Single substitutions and small combinations in a minibinder against a corrinoid adenosyltransferase

The target was the corrinoid adenosyltransferase from Candidatus Cloacimonadota, or possibly one domain of it.

Target sequence: MSLTTKKGDQGKTSLYSGERVWKDNSRVKAYGTVDELDAFISDAKHLITHPSYFQLLEDIQKILARMMGQLATKTKTYPEPITIEEVKKLSEAIQILEEKTPLKGFVIPGSIVVSARLDICRTIARRAEREIITLARKEEVAPEILQYINRLSDFFFILARTLEAEAGAIKYLKTN

Starting binder sequence: VDFEELFRRMEELIERGDAEEFAKAMAEFLEEYEKSGLSKSERREVIYLAEKIFLANFRAEMAR

Predicted complex (target, then binder):
């Protein structure tokens, strides 16, 4: 597949529902930032040796692909929308990690390479959330998308801390 | 509708840079998908491929 399509030279791209829009359209910004997050999840997951955490990250990437399609669908109904079930599963994964990794105070993030990469994912998820909120102020966005992206930053946070704890590398902000 | 053939056509449209025809093909996909009698598992596989093709076009257009 060629990466040099000439149609992109006009500053436009296609939405999932077939509309041609400017590349800085609010929908494009929203799912484009989720696409960026997906790329950084790929970077982080290749440092993950724990099979179940690797699988969680891959499952999240599949859900993000659906989220991108849903965000990119304007004039039709996206057929596989994010539902409360995905949000619940993510919340359960967060709860399991929080119970496993009780934190003693404020953390200085990114103490090992893999946790630094997950902290990058966390901050990009927060930026993706801001782009989705910008879109949601102009057009209808399913609340489950906002719930999922919001929870996802918490997931990256606690997974990063869990890997630091397993490595004996959590750093806490010292108050004395 | 033969979704594999539709997806192959979409891939060719991406390679040729036929953005107008690609946009029409995406709209056609959504209409045909909604009308399809696919099982739940078939729908998941079809939508997954459609997502990959959509993102391939998006990434190709954003690579400039």
């Amino acid at each position: 597949m060629s990466l040099t399509t000439k149609k992109g030279d006009q500053g436009k791209t296609s939405l999932y529902s077939g509309e041609r829009v400017w590349k800085d359209n609010s929908r494009v910004k929203a799912y484009g930032t989720v696409d960026e997050l997906d790329a950084f999840i790929s970077d982080a997951k290749h440092l993950i040796t724990h099979p179940s955490y690797f699988q969680l990250l891959e499952d999240i990437q599949k859900i993000l692909a659906r989220m991108m399609g849903q965000l990119a669908t304007k004039t039709k109904t996206y057929p596989e929308p994010i539902t409360i079930e995905e949000v619940k599963k993510l919340s359960e994964a967060i709860q399991i990690l929080e119970e496993k990794t009780p934190l003693k105070g404020f953390v200085i993030p990114g103490s090992i390479v893999v946790s630094a990469r997950l902290d990058i994912c966390r901050t990009i998820a927060r930026r993706a959330e801001r782009e989705i909120i910008t879109l949601a102020r102009k057009e209808e966005v399913a609340p489950e998308i906002l719930q999922y992206i919001n929870r996802l930053s918490d997931f990256f946070f606690i997974l990063a801390r869990t890997l630091e704890a397993e490595a004996g590398a959590i750093k806490y902000l010292k108050t004395n | 509708v033969d979704f594999e053939e539709l997806f192959r056509r979409m891939e060719e449209l991406i390679e040729r840079g036929d953005a107008e025809e690609f946009a029409k093909a995406m709209a056609e996909f959504l209409e045909e998908y909604e009308k399809s009698g696919l099982s739940k598992s078939e729908r998941r596989e079809v939508i997954y491929l459609a997502e990959k093709i959509f993102l391939a076009n998006f990434r190709a257009e954003m690579a400039r």

All structures here were computed, and whether a substitution strengthened, weakened or left binding unchanged was likewise judged by computation, not by measurement.

The first round tested A27S, on the second helix of the binder, with the starting design as the reference. The modelled interface stayed about the same. A27 had made only slight contact with target S17 and K76, whereas the serine hydrogen-bonded to K76. Elsewhere, binder F29 lost its packing on Y16 and R64 its contacts with T5. The new polar contact was perhaps offset by these losses. The reference was kept.

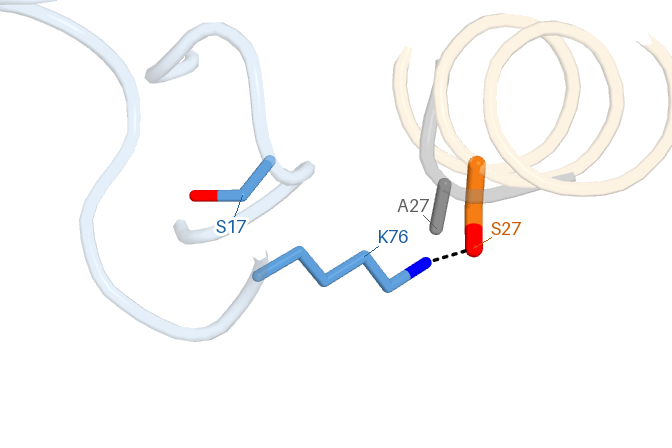
Close-up of A27S, with the old side chain in gray, the new one in orange and target residues S17 and K76 in blue. These views use one predicted model apiece and draw its polar contacts as dashes; the text follows the consensus of the predictions, so the two can differ.

N57D, on the third helix, was made next, and the modelled interface deteriorated. The asparagine had lain near target S14 with little contact; the aspartate formed a salt bridge with K7, and binder E61 also came to rest against that lysine. Binder E51 lost its hydrogen bond to Y16. Gaining an opposite charge beside a lysine would normally be expected to help, so the contacts do not explain the result. The starting design remained the reference.

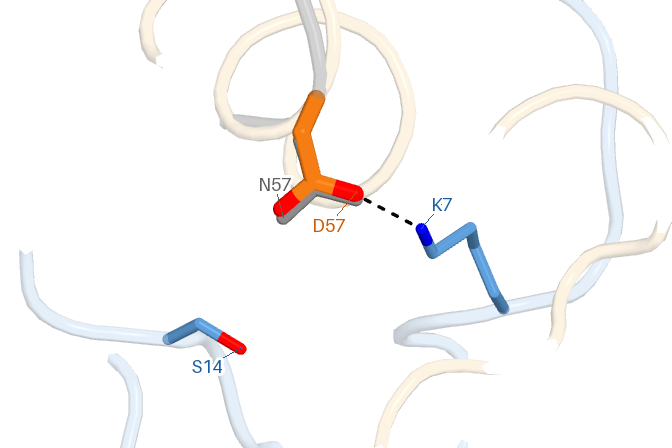
Close-up of N57D with target residues K7 and S14.

In the following round G17S altered the loop before the second helix. The modelled interface was essentially unchanged. Glycine had offered little to target T5 and K7; serine packed against T5, but binder R64 lost its own packing and hydrogen bond there. One contact with T5 seems to have replaced another, which may be why the balance held. The substitution was not carried forward.

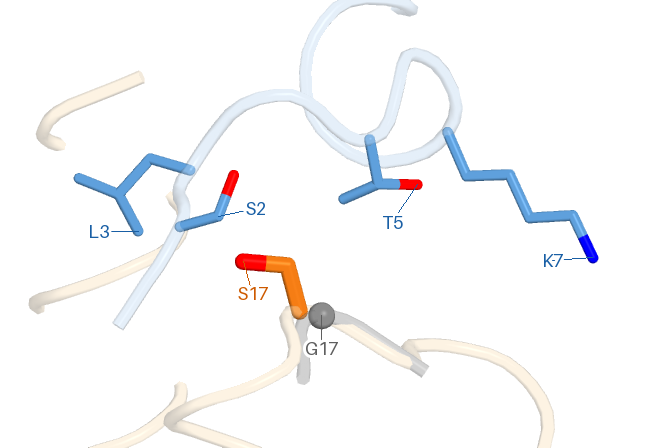
Close-up of G17S with target residues S2, L3, T5 and K7.

I47L, near the start of the third helix, also left the modelled interface at about the level of the reference. Isoleucine had packed on target P79 and E80, and leucine kept both while adding Y78. Binder R44 gained a salt bridge with E80, though it also came near the like-charged R66, and two hydrogen bonds were lost, from E51 to Y16 and from R64 to the backbone of T5. Two such similar aliphatic side chains would plausibly serve equally well here. Isoleucine stayed.

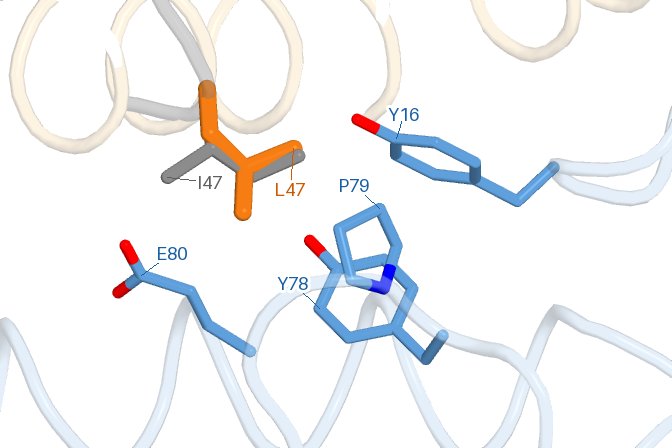
Close-up of I47L with target residues Y16, Y78, P79 and E80.

The next substitution, E51L, lay in the middle of the third helix. With it the modelled interface improved. The glutamate had packed on target Y16 and Y78 and hydrogen-bonded to both; the leucine gave up those contacts and packed on A65 instead. Binder E34 also gained a salt bridge with K76. An uncharged, greasy side chain probably suits the neighborhood of A65 better than a carboxylate does, even at the cost of two hydrogen bonds. The design carrying L51 became the reference.

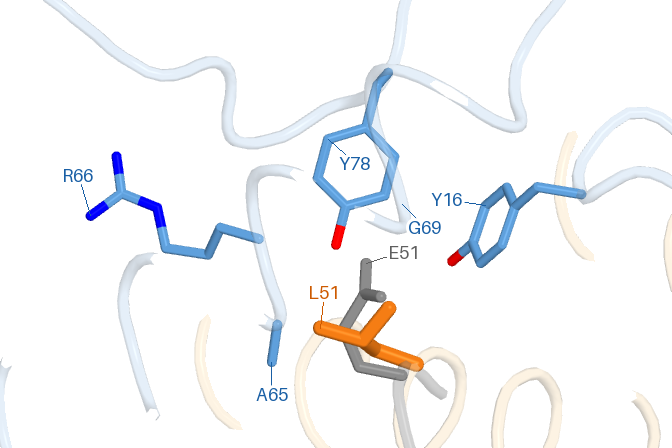
Close-up of E51L with target residues Y16, A65, R66, G69 and Y78.

E34R then reversed a charge on the second helix, and the modelled interface deteriorated. E34 had been paired with target K76, while the arginine held no steady contact. Binder E31 took up a salt bridge with the same lysine, evidently without making good the change. A likely reason is that a positive side chain is poorly placed beside a lysine. E34 was retained.

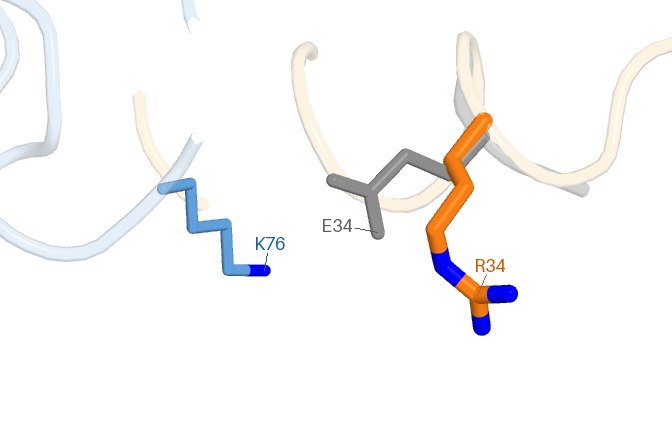
Close-up of E34R with target residue K76.

R59Y, toward the end of the third helix, was likewise a change for the worse in the modelled interface. The arginine had formed salt bridges with target D35 and D38. Tyrosine still packed on D35 and hydrogen-bonded to it, but lost D38, and the neighboring F58 lost its packing on V28. The loss of a positive charge facing two acids probably accounts for much of this. The reference kept R59.

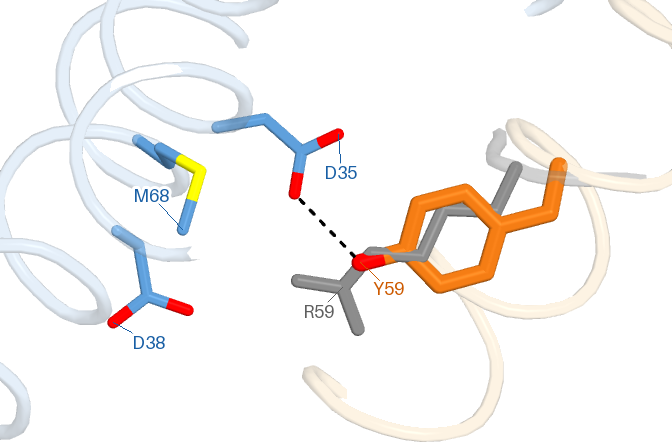
Close-up of R59Y with target residues D35, D38 and M68.

Another aromatic position on the third helix was changed by F54W, and the modelled interface improved. Phenylalanine had packed on target L15, Y16, Y31 and A72. Tryptophan held all four, added M68, and placed a side-chain hydrogen bond on the backbone of S14. The salt bridge from binder E34 to K76 disappeared, as did the packing of F58 on V28. The larger aromatic surface, with its one polar group, may have outweighed those losses. W54 joined L51 in the new reference.

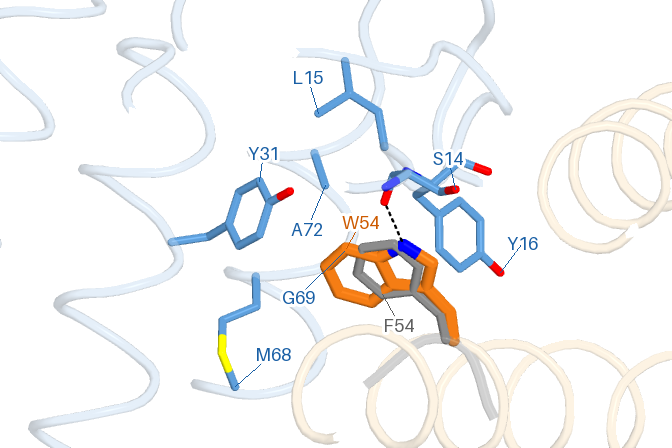
Close-up of F54W with target residues S14, L15, Y16, Y31, M68, G69 and A72.

A23L enlarged a small residue on the second helix, and the modelled interface deteriorated greatly. Alanine had packed on target G18 and R20; leucine touched those and S14 as well. Yet binder L30 lost its packing on S17 and K76, and L51 lost A65. The added bulk probably crowded a close approach between the chains, so that more local contact came at the expense of contacts further off. A23 was restored.

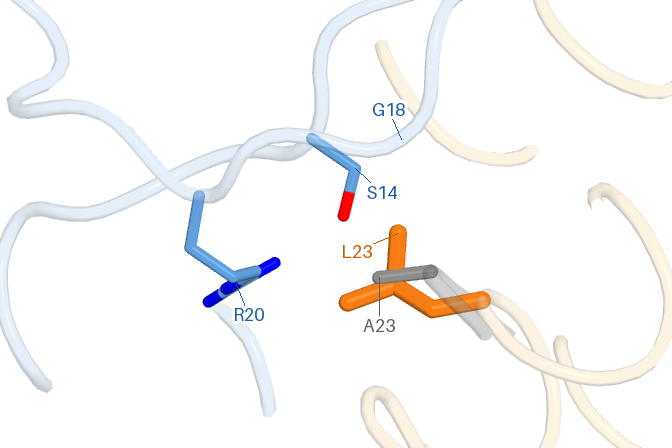
Close-up of A23L with target residues S14, G18 and R20.

At a position one helical turn earlier, A19G removed a methyl group, and the modelled interface improved. Alanine had only brushed target K7, S14 and R20. With glycine, the binder's backbone at this position hydrogen-bonded to S14, and the adjacent E20 formed a salt bridge with R20. The smaller residue may have let the backbone come closer, although glycine is usually unfavorable within a helix. G19 was carried forward.

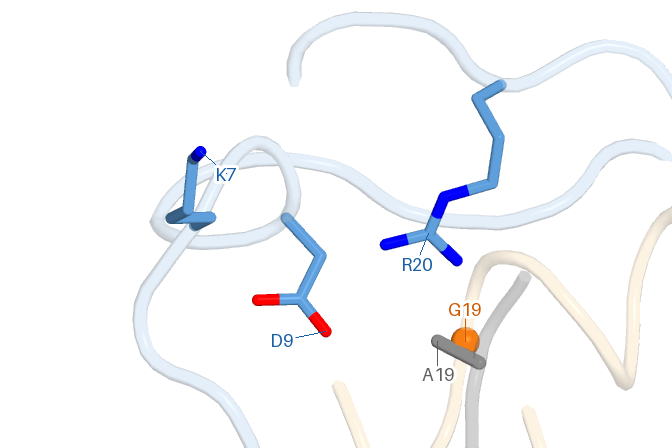
Close-up of A19G with target residues K7, D9 and R20.

L55F was then tried on the third helix, and it made the modelled interface worse. Both side chains packed on target A65 and M68, so the direct contacts hardly distinguished them. Around them, however, binder W54 lost M68, F58 lost G32 and L51 lost R66. The wider, rigid ring may have disturbed its neighbors. L55 stayed in the reference.

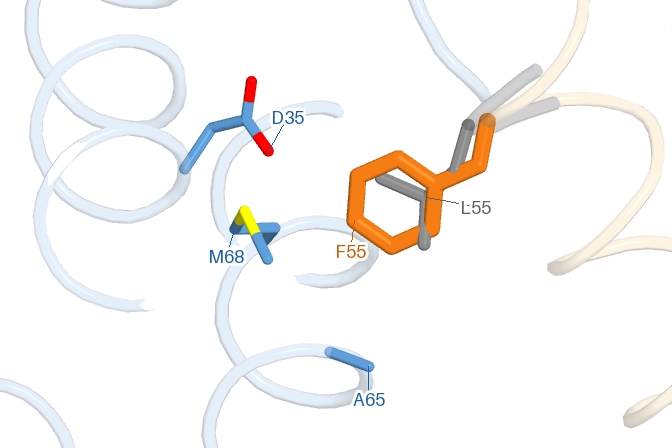
Close-up of L55F with target residues D35, A65 and M68.

The following round combined I14T, on the first helix, with A23G, on the second. Together they improved the modelled interface. Residue 14 had no steady contact with the target before or after. Residue 23 went from packing on target G18 and R20 to only light contact with S14 and G18, while binder L30 regained packing on P79. Since the two substitutions were never separated, the gain cannot be assigned to either, and the contacts offer little to explain it. Both entered the reference.

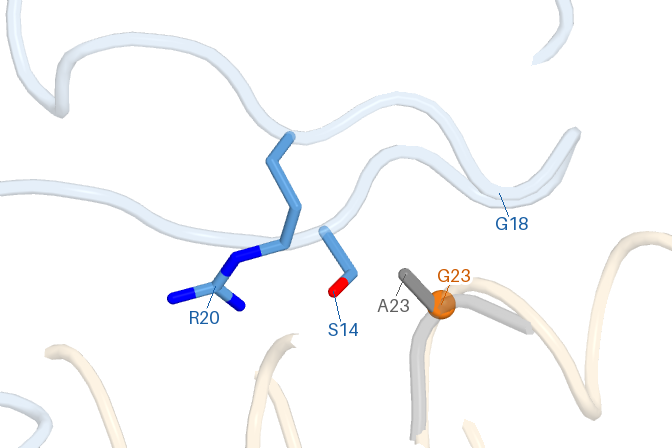
Close-up of A23G with target residues S14, G18 and R20.

Position 55 was revisited with L55R, which left the modelled interface about as it was. The arginine still packed on target A65 and M68 and added salt bridges with D35 and D38. Those two acids were already paired with binder R59, which lost its packing on D35, so a second positive charge may have been largely redundant. Leucine was kept.

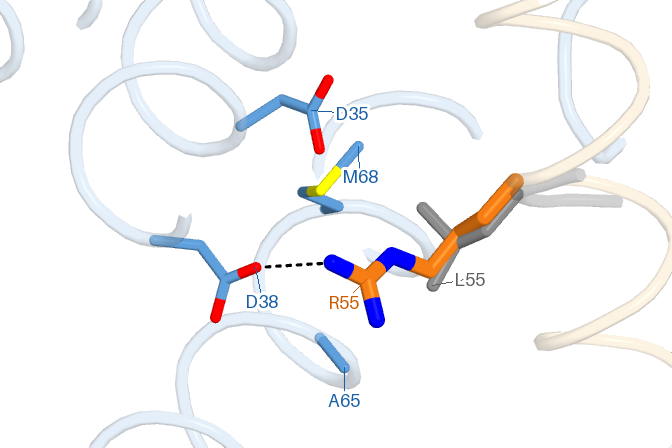
Close-up of L55R with target residues D35, D38, A65 and M68.

A27S was repeated in the altered background, and again the modelled interface was about the same. As before, slight contact gave way to a hydrogen bond with target K76. Binder E31 now packed on that lysine too, but L30 lost P79. A small hydroxyl group appears to be tolerated here without being needed. The reference did not change.

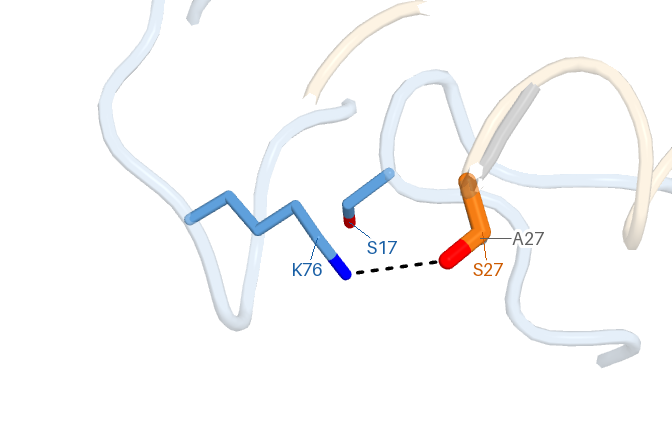
Close-up of A27S with target residues S17 and K76.

On the first helix, E15A had no appreciable effect on the modelled interface. The glutamate had made no steady contact with the target, and the alanine only grazed M1. A residue so far from the main contacts would be expected to matter little, even when it loses a charge. E15 remained.

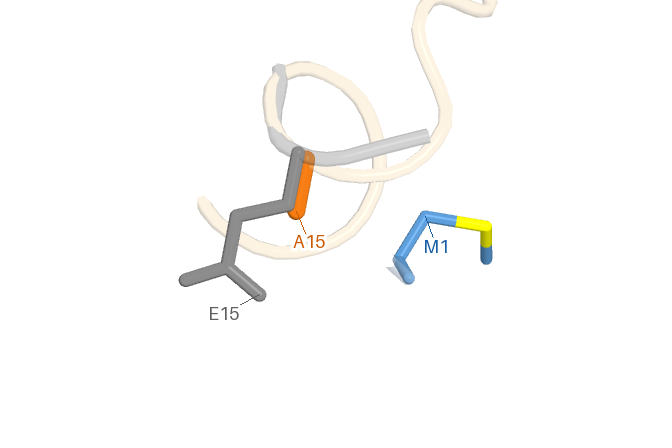
Close-up of E15A with target residue M1.

M26V and L30M, both on the second helix, were introduced together, and the modelled interface deteriorated. Valine still packed on target Y16, as the methionine had. Methionine at position 30 kept Y16 and K76 but lost the S17 and P79 contacts made by leucine. The poorer fit of the pair may reflect that lost packing, but the round does not show which substitution was responsible. Neither was retained.

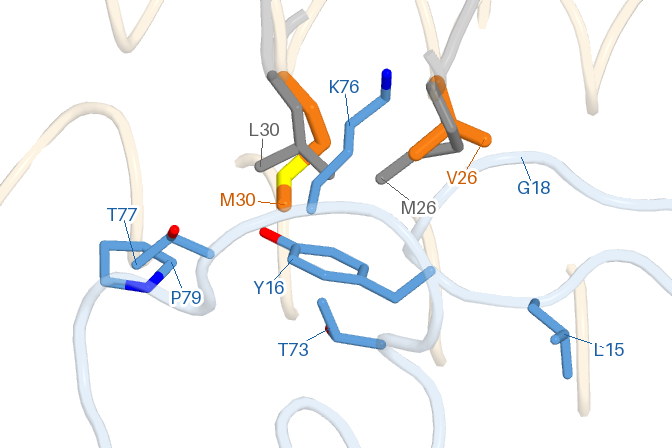
Close-up of M26V and L30M with target residues L15, Y16, G18, T73, K76, T77 and P79.

Y33F removed a hydroxyl group near the end of the second helix, and the modelled interface held steady. Both aromatic rings packed on target P79, and the tyrosine hydroxyl had no contact with the target in the reference at this stage. The ring is therefore probably the part that matters, although binder L30 lost its packing on P79. Y33 was kept.

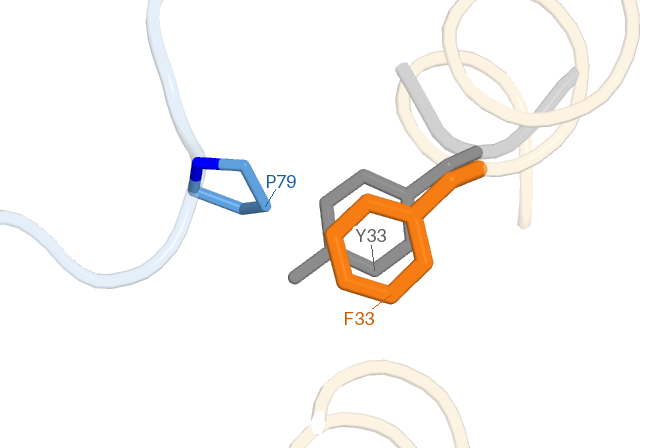
Close-up of Y33F with target residue P79.

E61N, near the end of the third helix, made the modelled interface worse. The glutamate had bonded to target T13 and the backbone of S14 and formed a salt bridge with R20. Asparagine kept a hydrogen bond to T13 and gained one to the backbone of K12, but lost S14 and R20; the binder's backbone bond to K23 survived. The missing negative charge opposite R20 is the likeliest reason. E61 stayed.

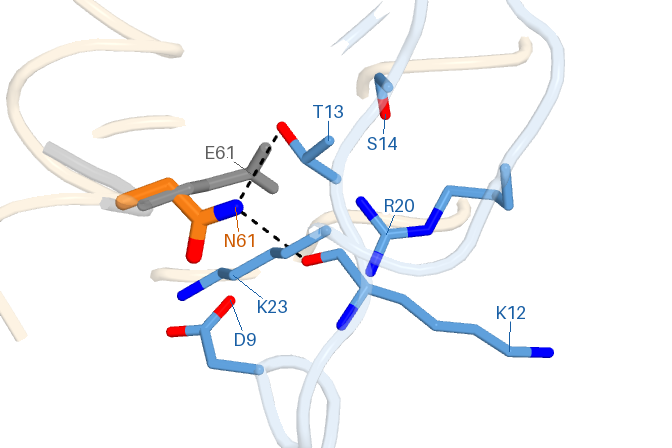
Close-up of E61N with target residues D9, K12, T13, S14, R20 and K23.

E15D shortened the acid at position 15 and left the modelled interface about the same. Aspartate packed on target M1, where the glutamate had made no steady contact. As with alanine at this site, contact with M1 seems to count for little. The reference was unchanged.

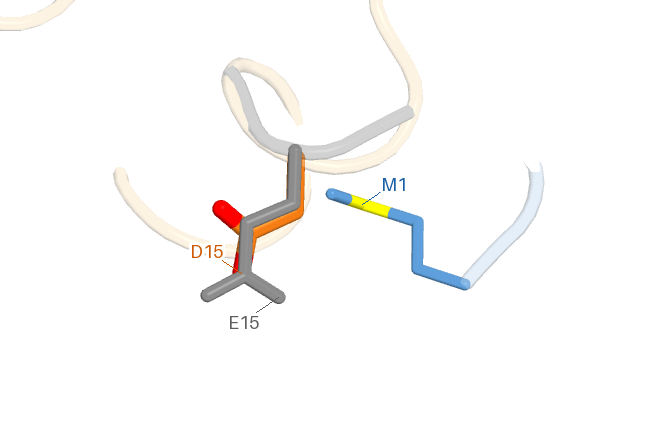
Close-up of E15D with target residue M1.

The best design overall was therefore the one carrying I14T, A19G, A23G, E51L and F54W, whose modelled interface was much improved over that of the starting design.

Final binder sequence: VDFEELFRRMEELTERGDGEEFGKAMAEFLEEYEKSGLSKSERREVIYLALKIWLANFRAEMAR

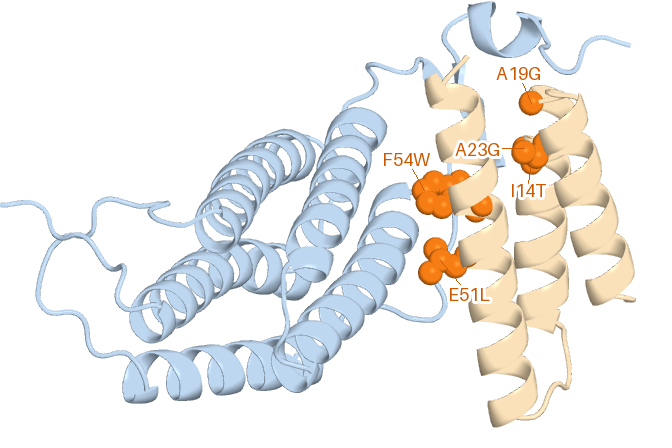
The whole final complex, with the target in pale blue, the binder in pale orange and the side chains that differ from the start as orange spheres.

Taken together, the predictions favor a binder whose third helix carries most of the interface. Position 54 should hold a large aromatic residue, with tryptophan preferred to phenylalanine against target L15, Y16, Y31, M68 and A72. Position 51 favors leucine over glutamate beside A65. At position 55 leucine serves well against A65 and M68; arginine is tolerated, but phenylalanine is best avoided. Charge matters at the edges: R59 should stay positive to face D35 and D38, E61 should stay negative to face R20, and a positive residue at position 34, near K76, is to be avoided.

The second helix calls for small residues where it runs close to S14, G18 and R20. Glycine is favored over alanine at position 19, and leucine is strongly disfavored at position 23; glycine there was favored only in company with I14T, so its own share is unknown. M26 and L30 are best left together as they are, since changing both was unfavorable. An aromatic ring at position 33 suits P79, with or without its hydroxyl. Finally, an added contact is no guarantee of a gain: N57D acquired a salt bridge with K7 and was still predicted to be worse.